# Designing a minibinder for a DUF7041 domain-containing protein

The target is a DUF7041 domain-containing protein from Petrolisthes cinctipes.

Target sequence: MENQTTSPAVYGPPPPFVGDSPDIWIIQLDLYFARAQIAQQEVKFQTAVSLLPAHHVMEFIDMIRDPSVQAYDELCGALRSLLGKSTEENLRSILAAQQLGDRKPS

Starting binder: MSEPLAAVIAFVRKRFPDDPDVDTVVQVIKGMSDDDIELLYRILTIMGANDNLTLNDVGQIMQAIIESN

A model of the two together, with the target as the first chain:
Amino acid sequence: MENQTTSPAVYGPPPPFVGDSPDIWIIQLDLYFARAQIAQQEVKFQTAVSLLPAHHVMEFIDMIRDPSVQAYDELCGALRSLLGKSTEENLRSILAAQQLGDRKPS
Amino acid sequence: MSEPLAAVIAFVRKRFPDDPDVDTVVQVIKGMSDDDIELLYRILTIMGANDNLTLNDVGQIMQAIIESN
Repeated sequence: MENQTTSPAVYGPPPPFVGDSPDIWIIQLDLYFARAQIAQQEVKFQTAVSLLPAHHVMEFIDMIRDPSVQAYDELCGALRSLLGKSTEENLRSILAAQQLGDRKPS
Repeated sequence: MSEPLAAVIAFVRKRFPDDPDVDTVVQVIKGMSDDDIELLYRILTIMGANDNLTLNDVGQIMQAIIESN
């Protein structure tokens, strides 16, 4: 093994962000970190933030301003809370759209 | 100096050399507080690997930093 330098980064970039399925993206990220031998919360956090679209980075300004020693775990929890609720709301919106949109004024 | 202000300006000019709005963004950065500029520098350092980052994104991040105070 030492005869050939194997770098996980050579064979795969980190997984692109998937906003519709944050749990799937986080699983893919954790697999990537395991293959890349990245264990530090700070490195994981910075990698994950670098993959986010800017509009999500804007939502995590305070977390970036003062990251905890568990910054990656906190980011993952925040993403699930933000986008998981969006999943439930999206299902409700789909059901409403099947009724030819909202017939109420609001 | 390599203070956050100089570093942020250098990042923006290097990343977006042909963008006509670069000079305007740089002027806005110069008006930001030292604490906000330091935060902006941290964010841009992290996002330096993000090939999809646009100058408009940088402007929106700057606005979000200012509004978060």

Every structure and every effect on binding here is a computational prediction, not a measurement.

## The binder's helix 3 and the loop that follows

What happens to binding if the binder takes on Arg42Phe, Ile46Asn, Asn50Tyr and Asn69Ala together? It is predicted to get much weaker, and the starting binder remains the working design. Originally, binder Arg42 hydrogen-bonds to the backbone of target Ile64 and Arg65, and binder Asn50 to that of target Ser50 and Leu52. Binder Ile46 rests against target Gln46, Val49 and Ser50, while binder Asn69 only grazes target Arg65. The variant has no reliable pose. Lost hydrogen bonds and lost nonpolar packing are both plausible causes.

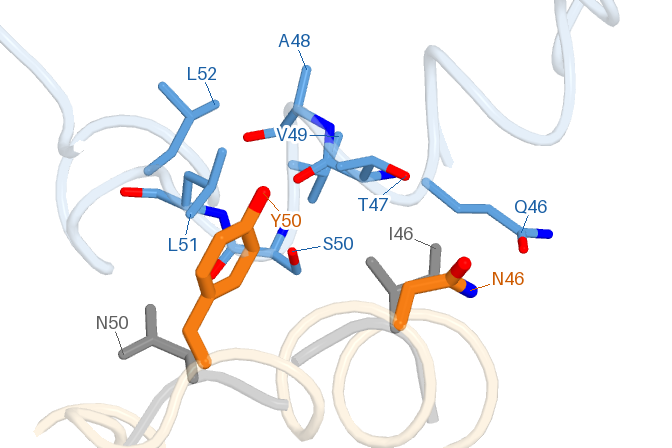
Asn50Tyr and Ile46Asn, overlaid on the earlier pose near target Gln46, Val49, Ser50 and Leu52, with old side chains gray, new ones orange and target residues blue. Only one of the repeated predictions is pictured each time, with dashes for its possible hydrogen bonds; the text goes by what most predictions agree on, which may be fewer bonds.

Is Arg42Lys a good idea or a bad one? A good one: predicted affinity rises, and this becomes the working design. Lysine keeps the positive charge and the hydrogen bond to the backbone of target Ile64, and also packs against that residue. The bond to the target's Arg65 backbone goes, as does its salt bridge with binder Asp36. The slimmer side chain may simply fit better here.

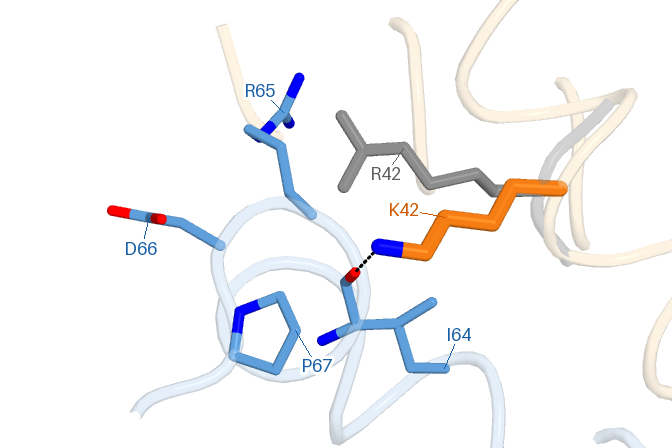
Arg42Lys beside target Ile64, Arg65, Asp66 and Pro67.

Is Leu39Glu neutral as far as binding goes? No, it is predicted to be very detrimental and is dropped. Binder Leu39, in helix 3, lies against target Ile64 and Arg65, whereas the glutamate variant cannot be placed with confidence. A nearby arginine might seem to invite an acid, but covering the target's isoleucine probably matters more.

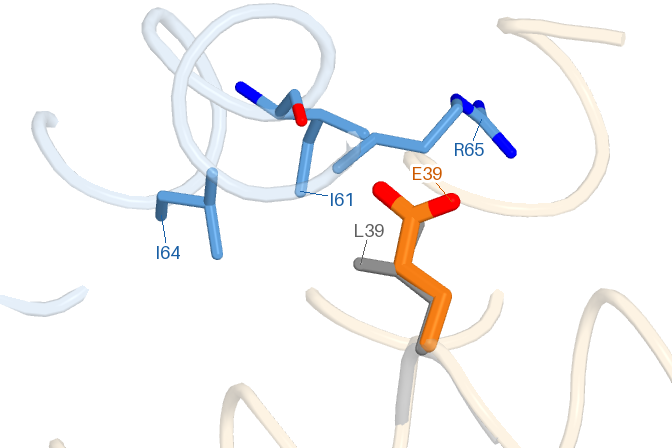
Leu39Glu, overlaid on the earlier pose, with target Ile61, Ile64 and Arg65.

Is binding gained or reduced with Ile46Ala and Gln60Lys? It is greatly reduced in the prediction, so neither stays. Binder Ile46 had covered target Gln46, Val49 and Ser50, and Gln60 in binder helix 4 had leaned on target Met58. No dependable pose remains. Alanine could leave a gap and lysine adds a charge beside a nonpolar residue, but their effects cannot be separated.

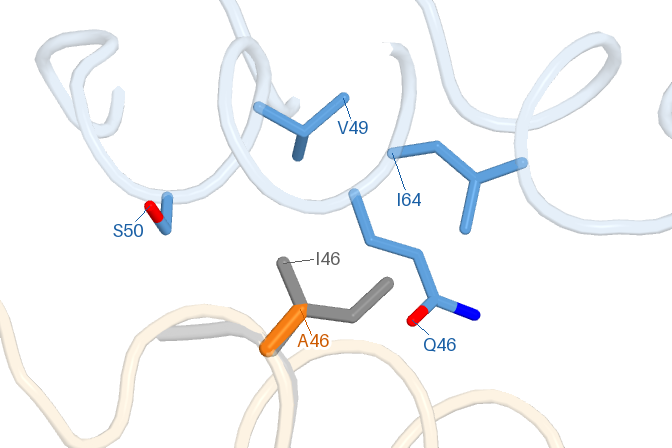
Ile46Ala, overlaid on the earlier pose, with target Gln46, Val49, Ser50 and Ile64.

## The binder's helix 4 and the rest of the fold

Suppose someone swaps in Asp57Asn. Would that be an upgrade? No, it is a predicted downgrade, and aspartate stays. Both side chains sit against target Ala54 from binder helix 4. They are similar in shape, so the lost negative charge may matter, though the contacts do not show why.

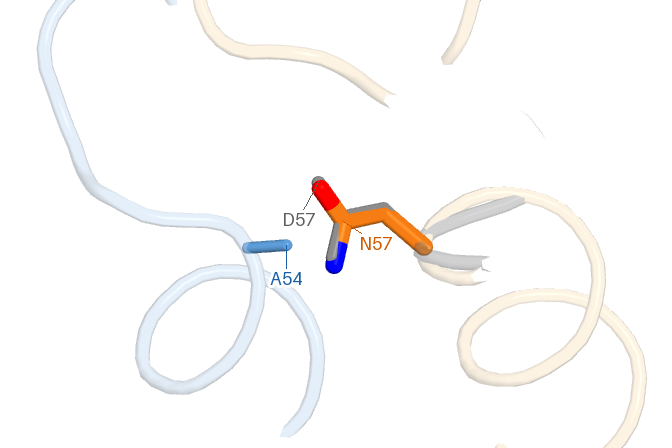
Asp57Asn next to target Ala54.

True or false: Ile65Leu would boost affinity. False; computed affinity falls sharply, and the mutation is discarded. Either residue in binder helix 4 touches target Ile61. With leucine, however, binder Asn50 loses its hydrogen bond to the backbone of target Leu52, and binder Ser68 loses its bond to target Arg65. Moving the side chain's branch point may shift how the whole binder sits.

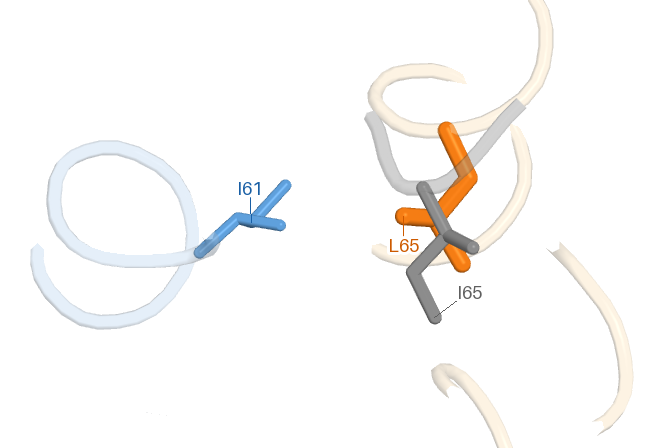
Ile65Leu against target Ile61.

What does binding do with Glu3Arg and Ile61Leu? It is predicted to improve, and both join the working design. Binder position 3, in helix 1, has no lasting target contact either way. In helix 4, binder Ile61 touches target Met58, while leucine reaches Val57 as well. Binder Met47 also gains target Ala54. Fuller nonpolar packing is an appealing explanation, although a contribution from the arginine cannot be excluded.

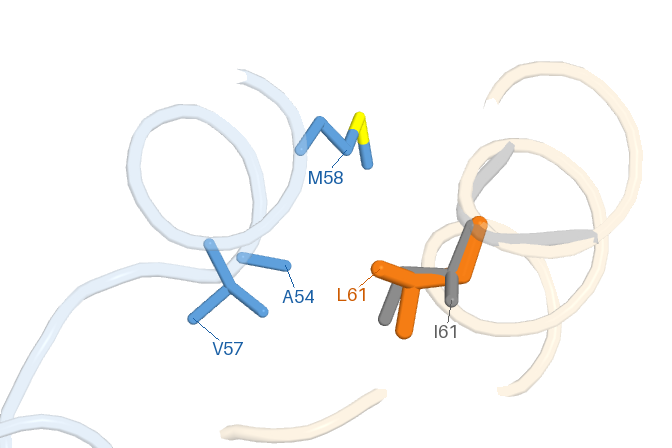
Ile61Leu with target Ala54, Val57 and Met58.

How about Ile46Val with Asp57Glu: good idea or bad? Bad, since modelled binding drops steeply, and both are left behind. The shorter valine at binder position 46 keeps target Val49 and Ser50 but gives up Gln46. Glutamate at binder position 57 still meets target Ala54. Each mutation changes only one carbon, so at least one position seems sensitive to length.

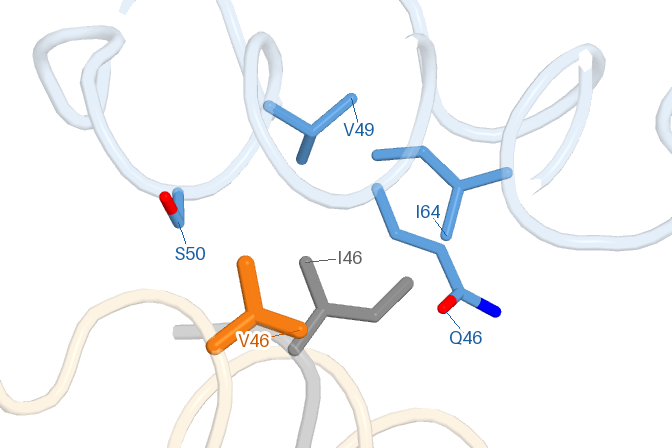
Ile46Val near target Gln46, Val49, Ser50 and Ile64.

Is Gly48Glu a neutral change? No, it is predicted to be beneficial and enters the working design. Neither residue, in the binder loop after helix 3, holds a steady contact with the target, so the contacts do not explain the gain. Replacing a flexible glycine might steady the loop that carries binder Asn50.

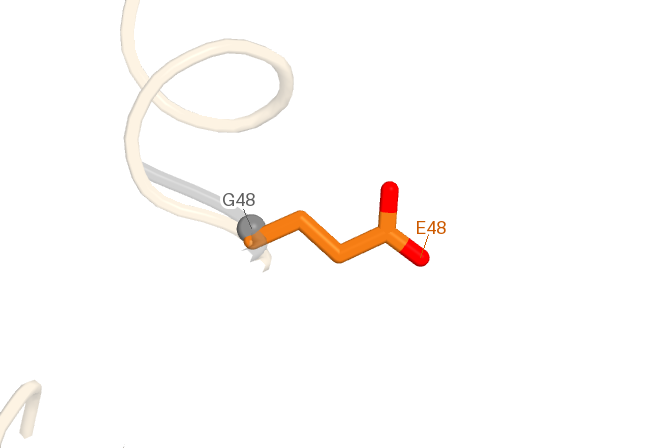
Gly48Glu, with no target residue close enough to draw.

Does Ala64Asp gain binding or reduce it? It reduces predicted binding heavily, so alanine remains. Binder position 64, in helix 4, presses on target Met58 before and after. Aspartate puts a charge against that nonpolar side chain, where it probably sheds water without finding a partner. A contact can persist and still have unsuitable chemistry.

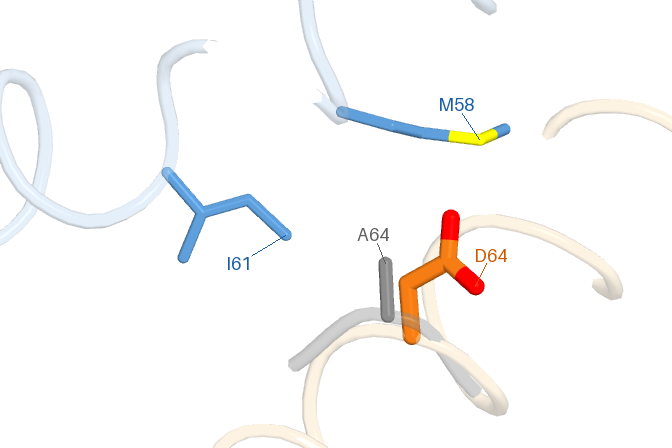
Ala64Asp beside target Met58 and Ile61.

Suppose the binder receives Ile46Thr, Leu53Phe, Gln60Arg and Leu61Phe at once. Is that an upgrade? No, it is a large predicted downgrade, and none is kept. Of binder Ile46's partners, the smaller, more polar threonine retains only target Val49. Binder position 53, in the loop, loses its faint touch on target Ala54. Binder Arg60 stays on target Met58, and binder Phe61 adds target Ala54 to Val57 and Met58. This design alone cannot assign the blame.

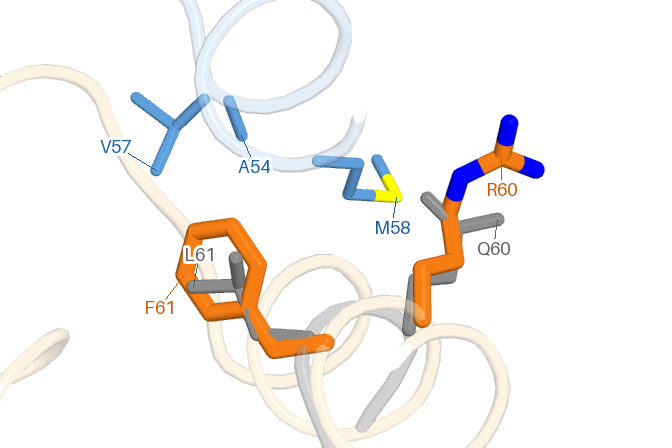
Leu61Phe and Gln60Arg with target Ala54, Val57 and Met58.

True or false: Asp23Glu, Val28Ala, Tyr41Leu and Ile66Glu together would raise affinity. True, predicted affinity goes up, and the working design takes all four. Binder positions 23 and 28 lie in helix 2, 41 in helix 3 and 66 in helix 4. None contacts the target steadily, before or after. The new residues generally favor helices and may support the fold, but that is conjecture, and none can be credited alone.

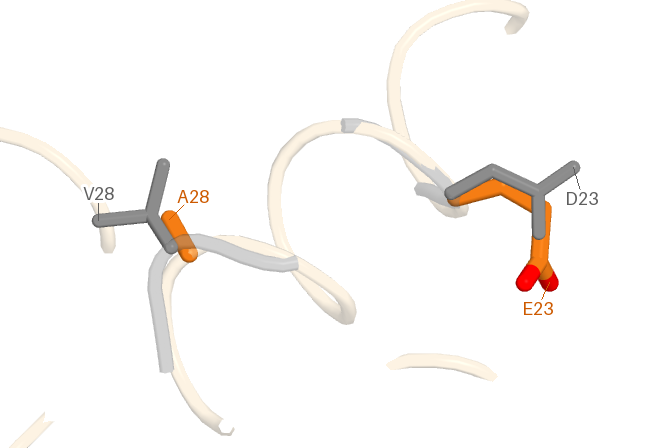
Asp23Glu and Val28Ala, with no target residue near enough to show.

What happens to binding with Ala6Arg? Nothing much; the prediction is roughly unchanged, and the working design keeps alanine. This site in binder helix 1 makes no persistent target contact with either residue, so the added bulk and charge presumably face solvent.

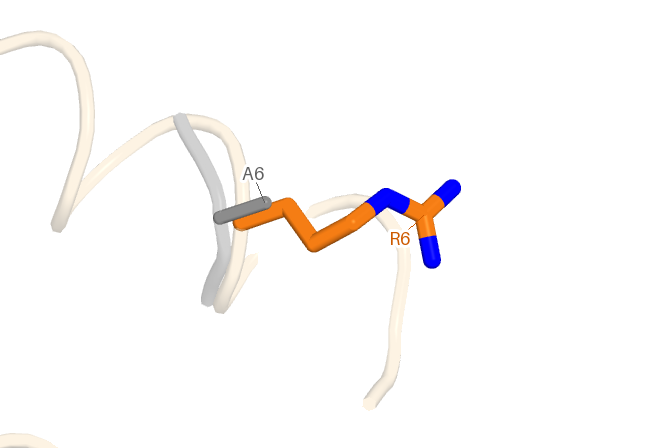
Ala6Arg, with no target residue within drawing range.

## Across the binder's helix 3, loop and helix 4

Are Lys42Glu and Ile43Phe together a good idea or a bad one? A bad one: binding is expected to plunge, and both are rejected. Binder Lys42 and Ile43 both pack against target Ile64, and the lysine hydrogen-bonds to its backbone. The variant finds no convincing pose. Glutamate cannot donate a hydrogen bond to a backbone carbonyl, and phenylalanine may crowd the site; either could be enough.

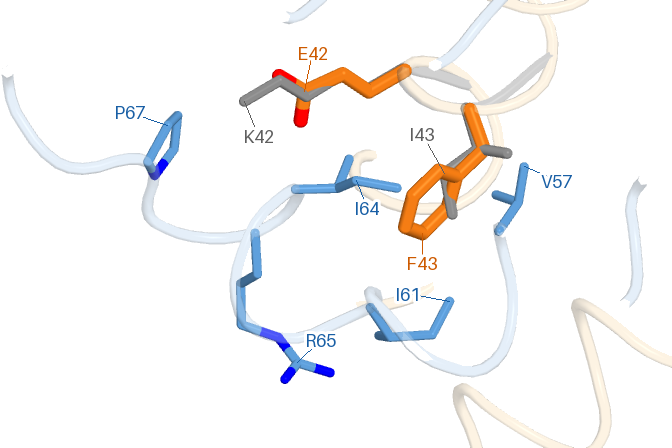
Ile43Phe and Lys42Glu, overlaid on the earlier pose, with target Val57, Ile61, Ile64 and Arg65.

Is Asn50Val neutral for binding? No, it is strongly detrimental in the model, so asparagine stays. From the loop, binder Asn50 hydrogen-bonds to the backbone of target Ser50 and Leu52. Valine has no polar side-chain group and merely brushes target Ser50. Since this is the only mutation, those bonds are likely an important anchor.

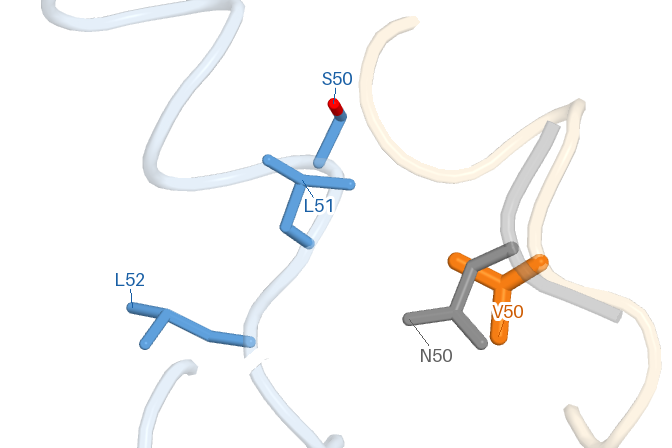
Asn50Val near target Ser50, Leu51 and Leu52.

Is binding gained or reduced with Leu61Phe alone? Neither; it is predicted to be about the same, and leucine is retained. The ring keeps target Val57 and Met58 and adds Ala54, while binder Met47 trades target Ala54 for Val49. The site seems to accommodate a larger nonpolar group by redistributing its packing.

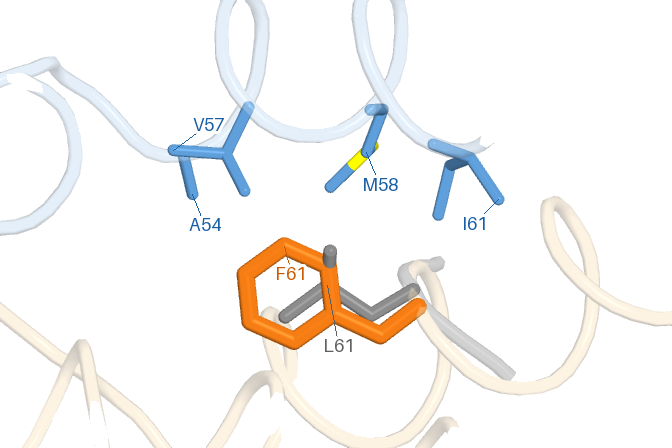
Leu61Phe among target Ala54, Val57, Met58 and Ile61.

Suppose only Leu53Phe goes in. Would that be an upgrade? No, the prediction is more of a wash, and the working design stands. Phenylalanine turns a glancing touch on target Ala54 into real packing. Binder Met47 moves from target Ala54 to Val49 and Ser50, binder Leu61 swaps target Val57 for Ile61, and binder Ile65 loses target Ile61. These changes appear to cancel.

With each phenylalanine tolerated alone, Ile46Thr and Gln60Arg become the likelier culprits in the earlier design that combined them, though the two rings could also interfere with each other.

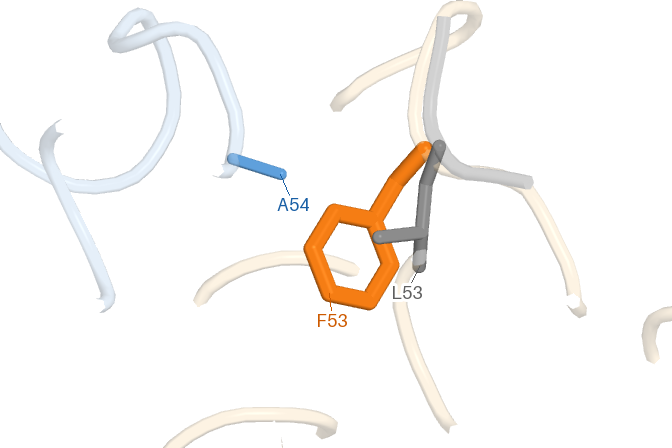
Leu53Phe beside target Ala54.

True or false: Leu61Ile with Ser68Tyr would boost affinity. False; predicted affinity goes down, and neither is adopted. Back as isoleucine, binder position 61 keeps target Met58 but loses Val57. In binder helix 4, tyrosine replaces serine's hydrogen bond to target Arg65 with packing on target Ile61, Asp62 and Arg65. Binder Leu39 also loses target Ile64, and binder Met47 loses target Ala54. The ring's new contacts apparently do not offset these losses, which could stem from either mutation.

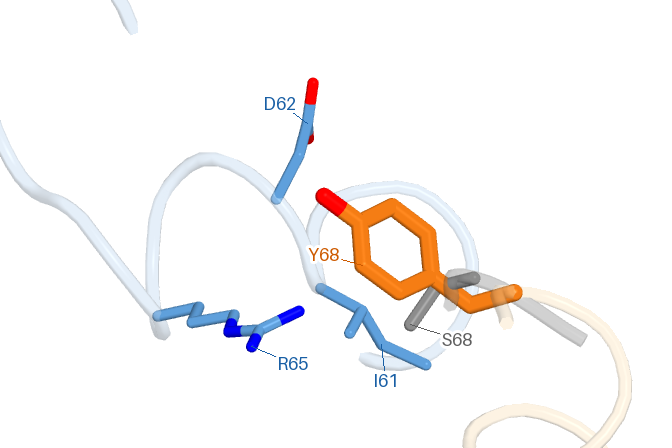
Ser68Tyr with target Ile61, Asp62 and Arg65.

What happens to binding if we go with Ile46Pro? It is predicted to get far weaker, so isoleucine stays. Proline keeps only target Ser50, and binder Asn50 loses its bonds to the backbone of target Ser50 and Leu52. Binder Asp36 regains its salt bridge to target Arg65, the backbone of binder Ile65 bonds to that arginine, and binder Leu61 reaches target Ala54, but these do not compensate. Proline lacks a backbone amide hydrogen and may distort helix 3, displacing the loop.

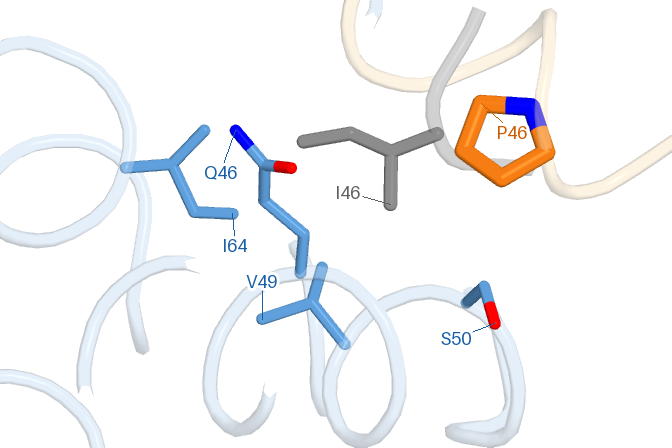
Ile46Pro near target Gln46, Val49, Ser50 and Ile64.

## The whole interface

The best design carries Glu3Arg, Asp23Glu, Val28Ala, Tyr41Leu, Arg42Lys, Gly48Glu, Ile61Leu and Ile66Glu. It is predicted to bind far better than the starting binder, with a confidently modelled interface.

Final binder: MSRPLAAVIAFVRKRFPDDPDVETVVQAIKGMSDDDIELLLKILTIMEANDNLTLNDVGQLMQAIEESN

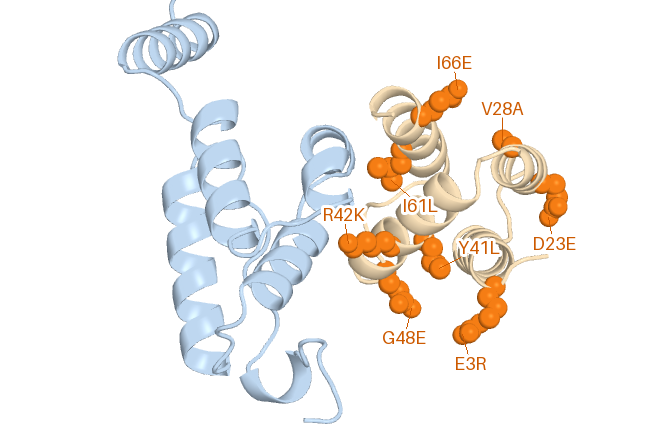
The final complex, with the target pale blue, the binder pale orange and side chains that differ from the start as orange spheres.

The predictions favor a well-fitted nonpolar surface with hydrogen bonds at its edges. In binder helix 3, Leu39 and Ile43 cover target Ile64, Ile46 spans target Gln46, Val49 and Ser50, and Met47 meets target Ala54 and Val57. Every design replacing binder Ile46 does much worse, though only proline is tried alone. In binder helix 4, the predictions favor leucine or phenylalanine at 61 against target Val57 and Met58, a small alanine at 64 against target Met58, and isoleucine over leucine at 65 against target Ile61.

Among the binder's polar residues, they favor lysine at 42 for the backbone of target Ile64, asparagine at 50 for the backbone of target Ser50 and Leu52, and aspartate at 57 beside target Ala54. Binder Gln60 on target Met58 and binder Ser68 bonded to target Arg65 seem worth keeping, though neither is changed alone.

The predictions argue against acids at binder positions 39 and 64, proline at 46, and giving up the hydrogen bonds at 50. Extra aromatic bulk at binder position 53 or 61 brings no predicted gain, while some mutations away from the target do, for reasons the contacts leave open.